Student: The target is a DUF4258 domain-containing protein: MIDATIIWDLEDDPEGNVQHLAEHGITVEEAEEVLRDPRSRTGRSRRTGRPQVFGSTSTGKFITVIWEEVLDDPRTIYPVTAYEVPPPQGRKR

The starting antibody Fv is: VH: QVQLVQSGAEVKKPGASVKVSCKGSGYISRFSEFHWVRQAPGQRLEWIGEIRMYNGKTRYNQKFKGRVTLTVDISASTAYMELSSLRSEDTAVYYCARLSPRDGGQMIWGQGTLVTVSS VL: DVVMTQSPLSLPVTPGEPASISCRSSQSVLDNSGINYLNWYLQKPGQSPQLLIYGASNRFSGVPDRFSGSGSGTDFTLKISRVEAEDVGVYYCMQLLDIPFTFGQGTKVEIK

This is the structural model for those sequences.
């Protein structure tokens, strides 16, 4: 579970993270679901070293969410991007 | 649609420093990374380092750490590379490039800046 | 450092014929998000490198569909279905997963 304040840009901001995730077919609700789920697996993006989480959504997707740590106190994160990714082998959707 | 425009060619003497600018035009996400790559005559392309636009965090190729400083002016969408203690081996075309974590690896390059180091 | 190896290094072609360039990496460039961080560039004479293919197989905007990329992990191919005179130059593969980011040696494509 990611215990932090999550920053979302305005829904209609064409340069904001809400619109960016929507371009990948992922909603704010789906991203937060995975970020807050204690079963989600955390790691780091190989390319950037940014924090990354993998998990299932209640909508039947398996996604990754990548964020920046923008403040330490209170802990505040900014989701930069998200992707639907292949689920772990043997998992049904 | 994203274009990167670099500052003009430079001629420098050994021991001097050079600062190359790279200005982005069009839309550039604040979470973009500016990368620097050089191409010396007869050598492979060589990645120098990156800087994150929104927070100024850097990662460097260890070969250049200590001589290279990357900076960014967020409000101007402009990245800078400063290379110090120049040697004749630093003669190369220096490219900036932009990469966004949003775009699946689309790294777009500027036109290049020739830096010539000679006595 | 991830070593990128291109083959062939020189590729003389007749206009209208296909061309194929191989790129192999010493380590997988498939990241934990399922993306192959493998790009192909063309550097035409006197110009900067221009992006052709990103993510191993995605054509960049404005790139003609005679260019295609394939492969995953460590083994990648760029194909030109019918080479045109404007396609001459040096082709590079680049991995952008692990720092330092690294390039292949280049493949010089020229009209014979």
């Amino acid at each position: 579970m990611i215990d932090a304040t999550i920053i979302w840009d305005l829904e209609d901001d064409p340069e904001g993270n809400v619109q960016h995730l929507a371009e990948h077919g992922i909603t704010v609700e789906e991203a937060e679901e995975v970020l807050r789920d204690p079963r989600s697996r955390t790691g780091r993006s190989r390319r950037t070293g940014r924090p990354q989480v993998f998990g299932s959504t209640s909508t039947g997707k398996f996604i990754t969410v990548i964020w920046e740590e923008v403040l330490d106190d209170p802990r505040t994160i900014y989701p930069v991007t998200a992707y639907e990714v292949p689920p772990p082998q043997g998992r049904k959707r | 649609q994203v274009q990167l425009v670099q500052s003009g060619a430079e001629v420098k003497k050994p021991g001097a420093s050079v600062k190359v600018s790279c200005k982005g035009s069009g839309y550039i996400s604040r979470f973009s990374e500016f990368h620097w790559v050089r191409q010396a005559p007869g050598q492979r392309l060589e990645w120098i380092g990156e800087i994150r636009m929104y927070n100024g965090k850097t990662r460097y190729n260890q070969k250049f750490k200590g001589r290279v400083t990357l900076t960014v002016d967020i409000s101007a969408s402009t990245a800078y590379m400063e290379l110090s203690s120049l040697r004749s081996e630093d003669t190369a075309v220096y490219y900036c490039a932009r990469l966004s974590p949003r775009d699946g690896g689309q790294m777009i390059w500027g036109q290049g800046t020739l830096v010539t180091v000679s006595s | 450092d991830v070593v990128m190896t291109q083959s062939p290094l020189s590729l003389p072609v007749t206009p209208g014929e296909p061309a194929s360039i191989s790129c192999r990496s010493s380590q997988s460039v498939l990241d934990n998000s399922g993306i192959n961080y493998l790009n192909w560039y063309l550097q035409k004479p006197g110009q900067s490198p221009q992006l052709l293919i990103y993510g191993a197989s995605n054509r960049f905007s404005g790139v003609p569909d005679r260019f295609s990329g394939s492969g995953s992990g460590t083994d990648f191919t760029l194909k030109i279905s019918r080479v045109e005179a404007e396609d001459v130059g040096v082709y590079y593969c680049m991995q952008l997963l692990d720092i330092p980011f690294t390039f292949g040696q280049g493949t010089k494509v020229e009209i014979k």

What is the site like?

Tutor: It combines the target's basic R46, R47 and R50 with acidic E15 and E68, and packing surfaces at H20, Y78, V80 and Y83. Numbering is sequential along each chain. Every structure and binding effect here is computed, not measured.

Student: Briefly, what do S to T at VH position 100 and G to E at 104 do to binding?

Tutor: No effect is predicted. In CDR-H3, T100 only grazes target R47, as serine does, while E104 rests more fully against target Y83. The starting design remains the baseline.

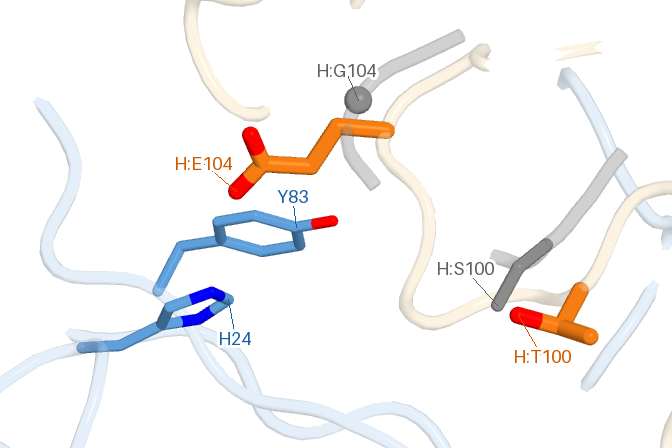
VH G to E at 104 and S to T at 100 near target H24 and Y83, with old side chains gray, new ones orange and target residues blue. Throughout, dashed lines are the polar contacts of just the one model drawn; the text counts only contacts that most of the models share.

Student: Weaker or stronger with D to Y at VL position 98?

Tutor: Neither, as modelled. This CDR-L3 residue trades a salt bridge to target R46 for packing against it, apparently an even exchange. Aspartate stays.

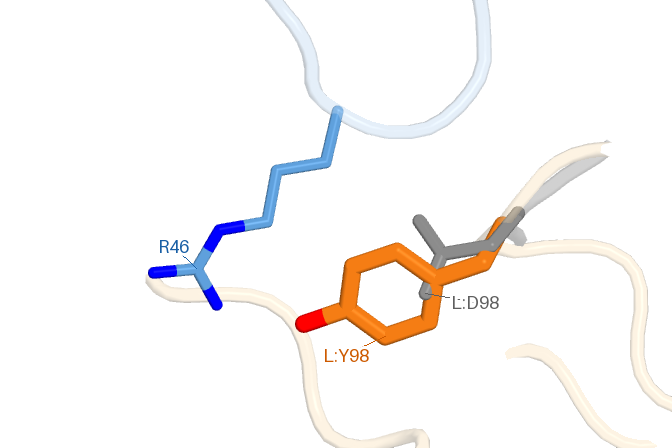
VL D to Y at 98, with target R46.

Student: Does binding get worse or better with VH S to D at position 32, R to A at 52 and P to E at 101?

Tutor: Most likely neither, by prediction. VH E101 gains salt bridges to target R47 and R50, but VH A52 gives up arginine's salt bridge to target E68 and hydrogen bond to the T48 backbone. These may cancel. VH position 32 has no steady contact either way, and nothing is kept.

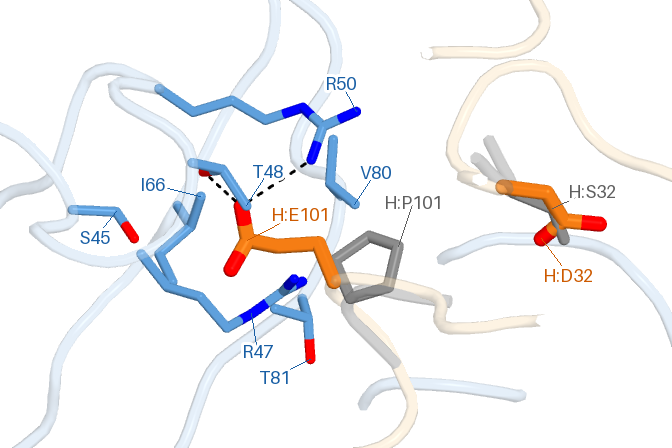
VH P to E at 101 and S to D at 32, with target R47, T48 and R50.

Student: What about VH R to K at position 52 and N to W at 55, plus VL D to I at 98?

Tutor: They greatly impair predicted binding. The mutant cannot be placed reliably on the target, so contacts cannot explain the drop.

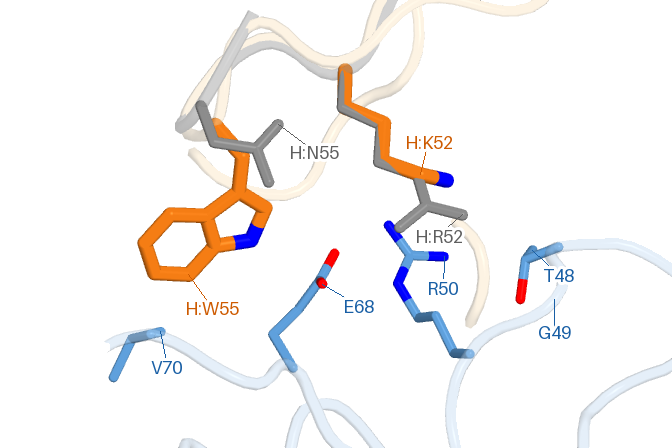
VH R to K at 52 and N to W at 55, overlaid on the baseline pose near target T48, R50 and E68.

Student: Weaker or stronger with P to E at VH position 101 alone?

Tutor: Stronger, as predicted, and this becomes the baseline. Proline packs against target R50 and V80; glutamate forms salt bridges to target R47 and R50 and hydrogen bonds to S45 and T48. A carboxylate seems well suited to this cluster of positive charges and hydroxyls. The earlier companions at VH 32 and 52 presumably mask the benefit.

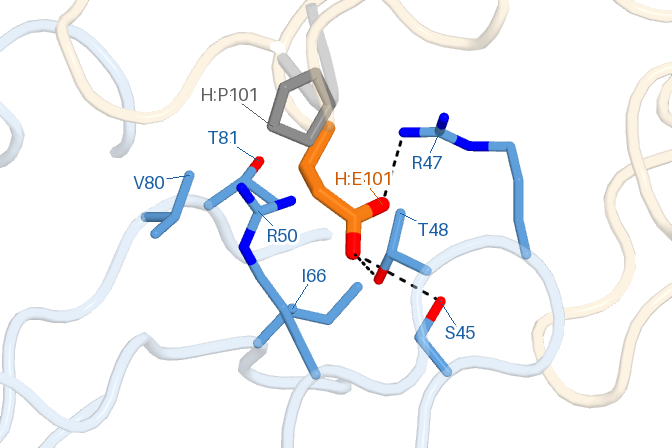
VH P to E at 101, with target S45, R47, T48 and R50.

Student: Is binding worse or better with VH N to K at position 55 and L to M at 99?

Tutor: Worse, most likely, in the prediction. K55 loses asparagine's faint contact with target E68. M99 still lies against target R47, but VH E33 loses its salt bridge to that arginine, a possible cause. Neither mutation is kept.

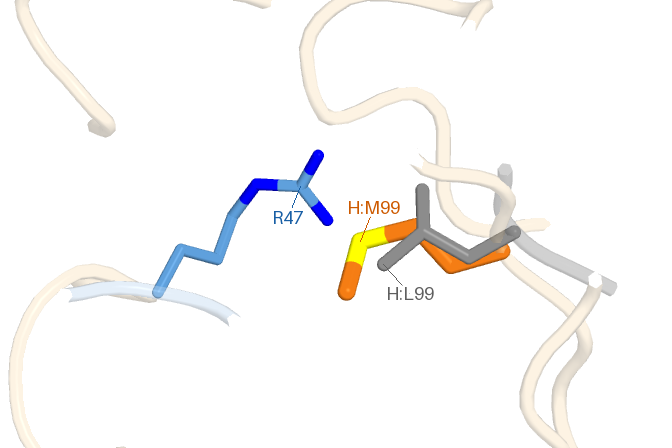
VH L to M at 99, with target R47.

Student: Briefly, R to K at VH position 52 alone?

Tutor: It impairs modelled binding, so the baseline stands. In CDR-H2, lysine keeps the hydrogen bond to the target's T48 backbone but loses the E68 salt bridge and R50 packing. Those losses seem to outweigh any relief from repulsion by R50.

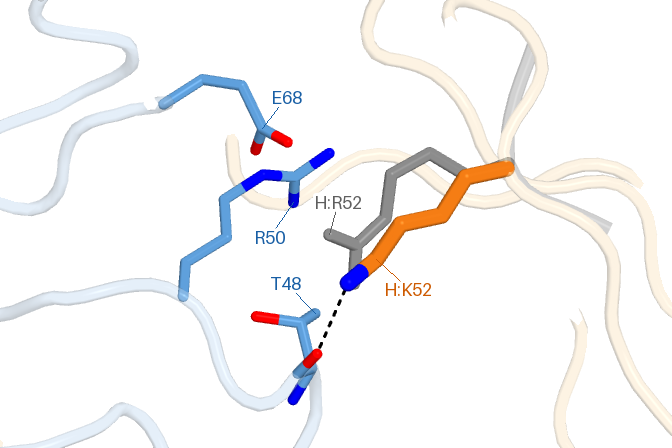
VH R to K at 52, with target T48, R50 and E68.

Student: Weaker or stronger with VH Y to N at position 54, plus VL S to W at 28 and S to F at 33?

Tutor: Weaker, by prediction. VH N54 hydrogen-bonds to target E68 but loses tyrosine's packing against E68 and V70. VL F33 exchanges hydrogen bonds to target Q52 and Y83 for contact with F54, and VL W28 finds no steady partner. Either the lost packing or the lost bonds could be responsible.

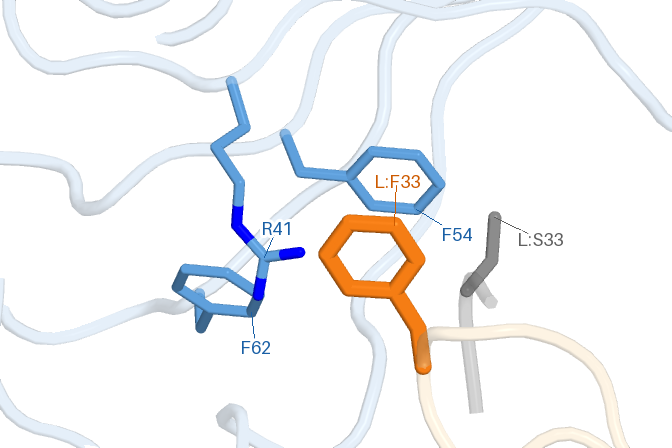
VL S to F at 33 near target R41, F54 and F62, with the baseline overlaid on the new pose.

Student: Does binding get worse or better with VH R to K at position 52 and G to P at 104, plus VL Y to F at 37?

Tutor: Better, most likely, as computed, and all three enter the baseline. VH P104 meets target Y83, where glycine has no steady contact. VL F37 keeps the packing against target R47, while VH K52 only brushes target T48. Elsewhere, VH R30 gains a salt bridge to target E68, and VH R102 gains backbone hydrogen bonds to target H20 and T81. Proline may stiffen CDR-H3, and R30 may take over the old role of VH R52, but no single mutation can take the credit.

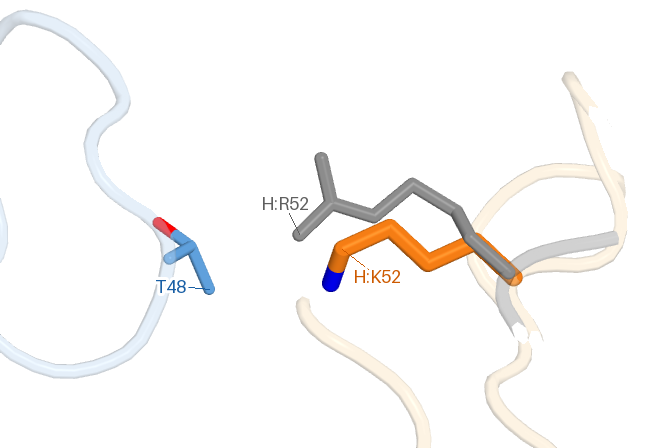
VH R to K at 52 near target T48, with the previous binder overlaid on the new pose.

Student: What does I to V at VL position 99 do to binding?

Tutor: No effect is expected. Neither side chain steadily touches the target, and isoleucine stays.

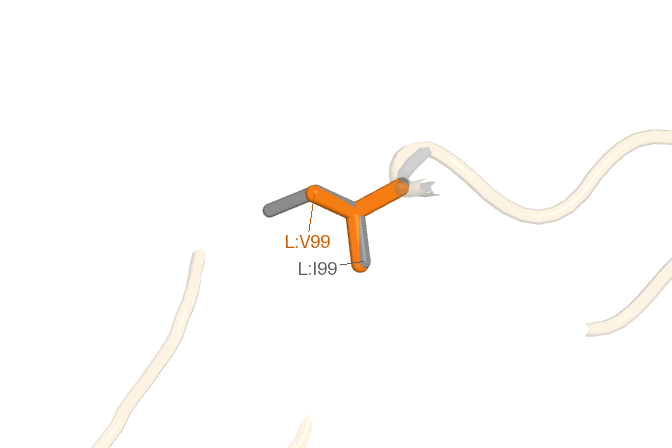
VL I to V at 99, with no target residue close enough to draw.

Student: Weaker or stronger with VH Y to V at position 27 and R to L at 59?

Tutor: Neither, by prediction. V27 retains little of tyrosine's contact with target E15, and L59 loses a glancing contact with target R47. Both contacts look dispensable, and the baseline is unchanged.

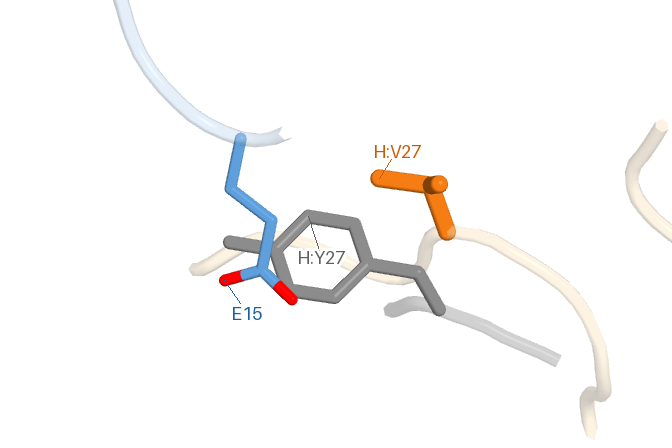
VH Y to V at 27, with target E15.

Student: Is binding worse or better with VH R to H at position 30 and R to E at 102?

Tutor: Much worse, most likely, as modelled. H30 loses the salt bridge to target E68. VH R102 hydrogen-bonds with target E15, H20, Y78, V80 and T81, whereas glutamate merely rests against H20. Its shorter, negative side chain probably cannot sustain that network, though both mutations may contribute.

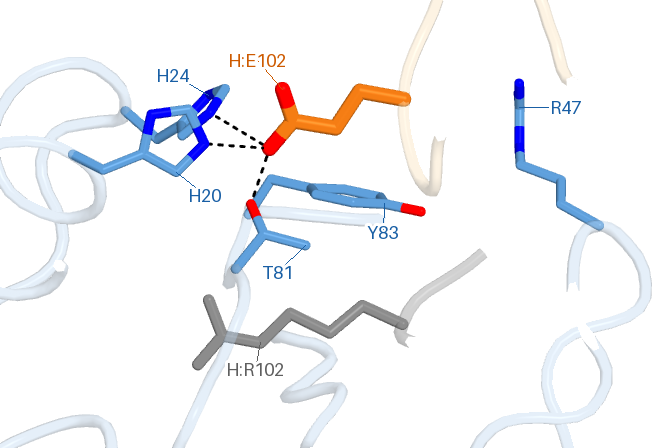
VH R to E at 102 near target H20, H24 and T81, with the baseline overlaid on the new pose.

Student: Briefly, VH F to D at position 31 and R to L at 102, plus VL L to Q at 97?

Tutor: They impair predicted binding. VH L102 packs against target H20 and V80 but lacks arginine's hydrogen bonds. VH D31 trades target Y78 packing for an R50 salt bridge, and VL Q97 swaps target R46 packing for a hydrogen bond to R44. The pose also shifts, which blurs the cause.

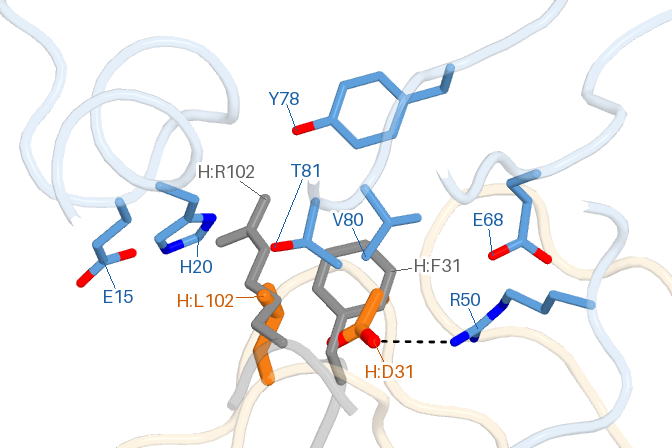
VH R to L at 102 and F to D at 31, with target H20, R50, Y78 and V80.

Student: Weaker or stronger with VH R to Y at position 102 and VL D to W at 98?

Tutor: Far weaker, as computed. VH Y102 keeps target H20 and V80 packing and the backbone bond to T81, but loses the other hydrogen bonds. VL W98 replaces the salt bridge to target R46 with packing. Since tyrosine is tolerated at VL 98, suspicion falls mainly on VH 102.

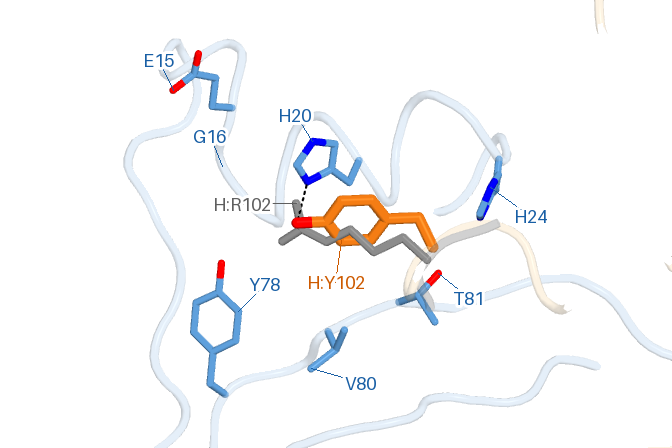
VH R to Y at 102, with target E15, H20, Y78, V80 and T81.

Student: Does binding get worse or better with VH R to Y at position 30 and E to Q at 101, plus VL N to L at 32?

Tutor: Far worse, most likely, by prediction. The VH mutations remove the charges that pair with target E68 and R50. That may matter, but no dependable pose emerges to show the new contacts.

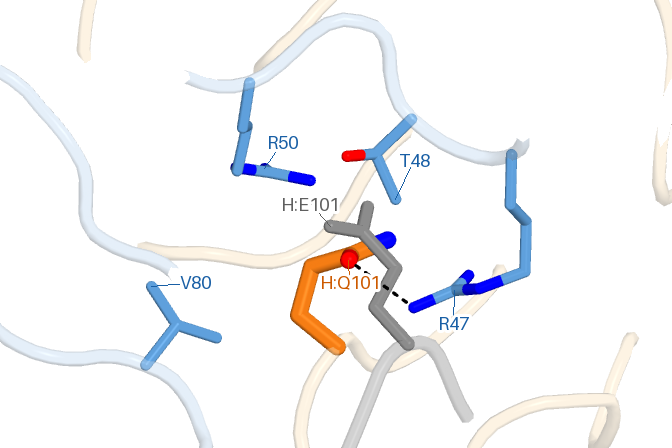
VH E to Q at 101, with target R47, T48, R50 and V80.

Student: What does K to E at VH position 57 do?

Tutor: It has no predicted effect and is not kept. Neither residue steadily contacts the target, suggesting that added negative charge needs a partner to help.

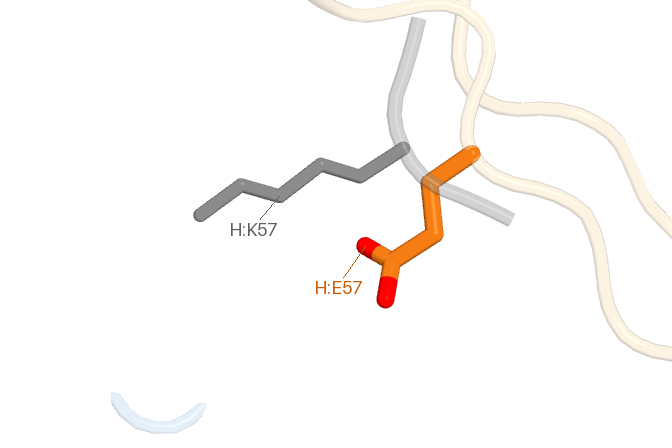
VH K to E at 57, with no target residue close enough to draw.

Student: Weaker or stronger with VH S to F at position 29 and Y to H at 54?

Tutor: Stronger, as modelled, and both join the baseline. F29, in CDR-H1, has no steady target contact, just like serine. H54 keeps tyrosine's packing against target R50 but loses its hydrogen bond. VH I28 replaces VH Y27 against target E15, and VH K52 settles onto target T48. The loops may fit better, though the contacts do not clearly explain the gain.

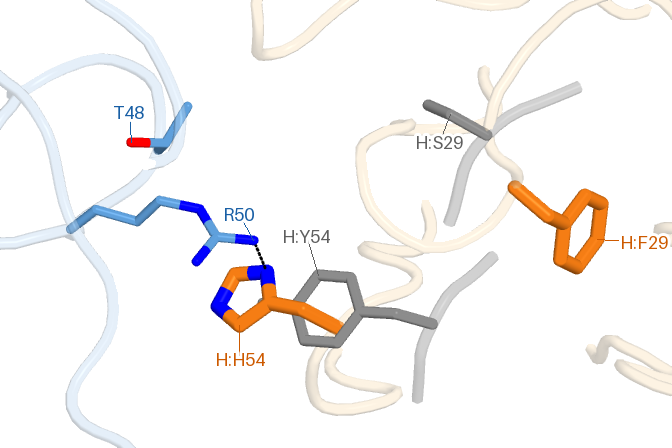
VH Y to H at 54 and S to F at 29, with target T48 and R50.

Student: Which design is best overall?

Tutor: This last baseline, predicted to bind far better than the start. It carries the new VH F29, K52, H54, E101 and P104, plus VL F37: VH: QVQLVQSGAEVKKPGASVKVSCKGSGYIFRFSEFHWVRQAPGQRLEWIGEIKMHNGKTRYNQKFKGRVTLTVDISASTAYMELSSLRSEDTAVYYCARLSERDPGQMIWGQGTLVTVSS VL: DVVMTQSPLSLPVTPGEPASISCRSSQSVLDNSGINFLNWYLQKPGQSPQLLIYGASNRFSGVPDRFSGSGSGTDFTLKISRVEAEDVGVYYCMQLLDIPFTFGQGTKVEIK

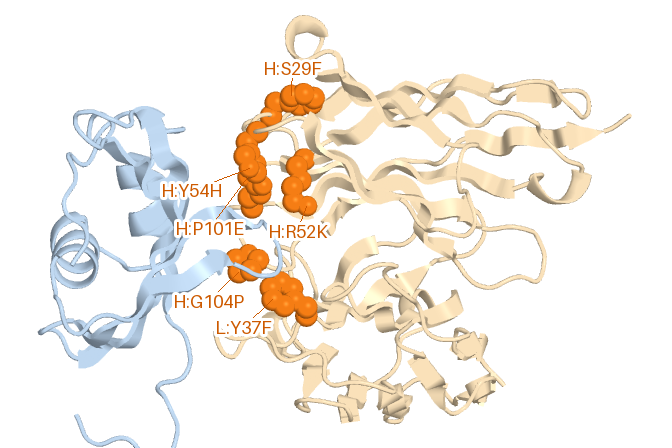
The final complex, with the target pale blue, the binder pale orange and mutated side chains as orange spheres.

Student: What does this target want from a binder?

Tutor: The predictions favor a CDR-H3 with glutamate at VH 101, facing target T48 and R50, and arginine at VH 102, bonding to the target's E15 and V80 backbones. Around these, they favor complementary charges: VH R30 with target E68, VH E33 with target R47, and VL D98 with target R46, where tyrosine also serves. Nonpolar VH F31 covers target Y78 and V80, while VH P104 and VL I35 cover target Y83. Apart from E101, the kept mutations are supported only in groups.

They disfavor mutants that replace VH R102 with glutamate, leucine or tyrosine, or neutralize VH E101, although each of those carries other mutations. They also argue against giving up the salt bridge to target E68 unless something compensates.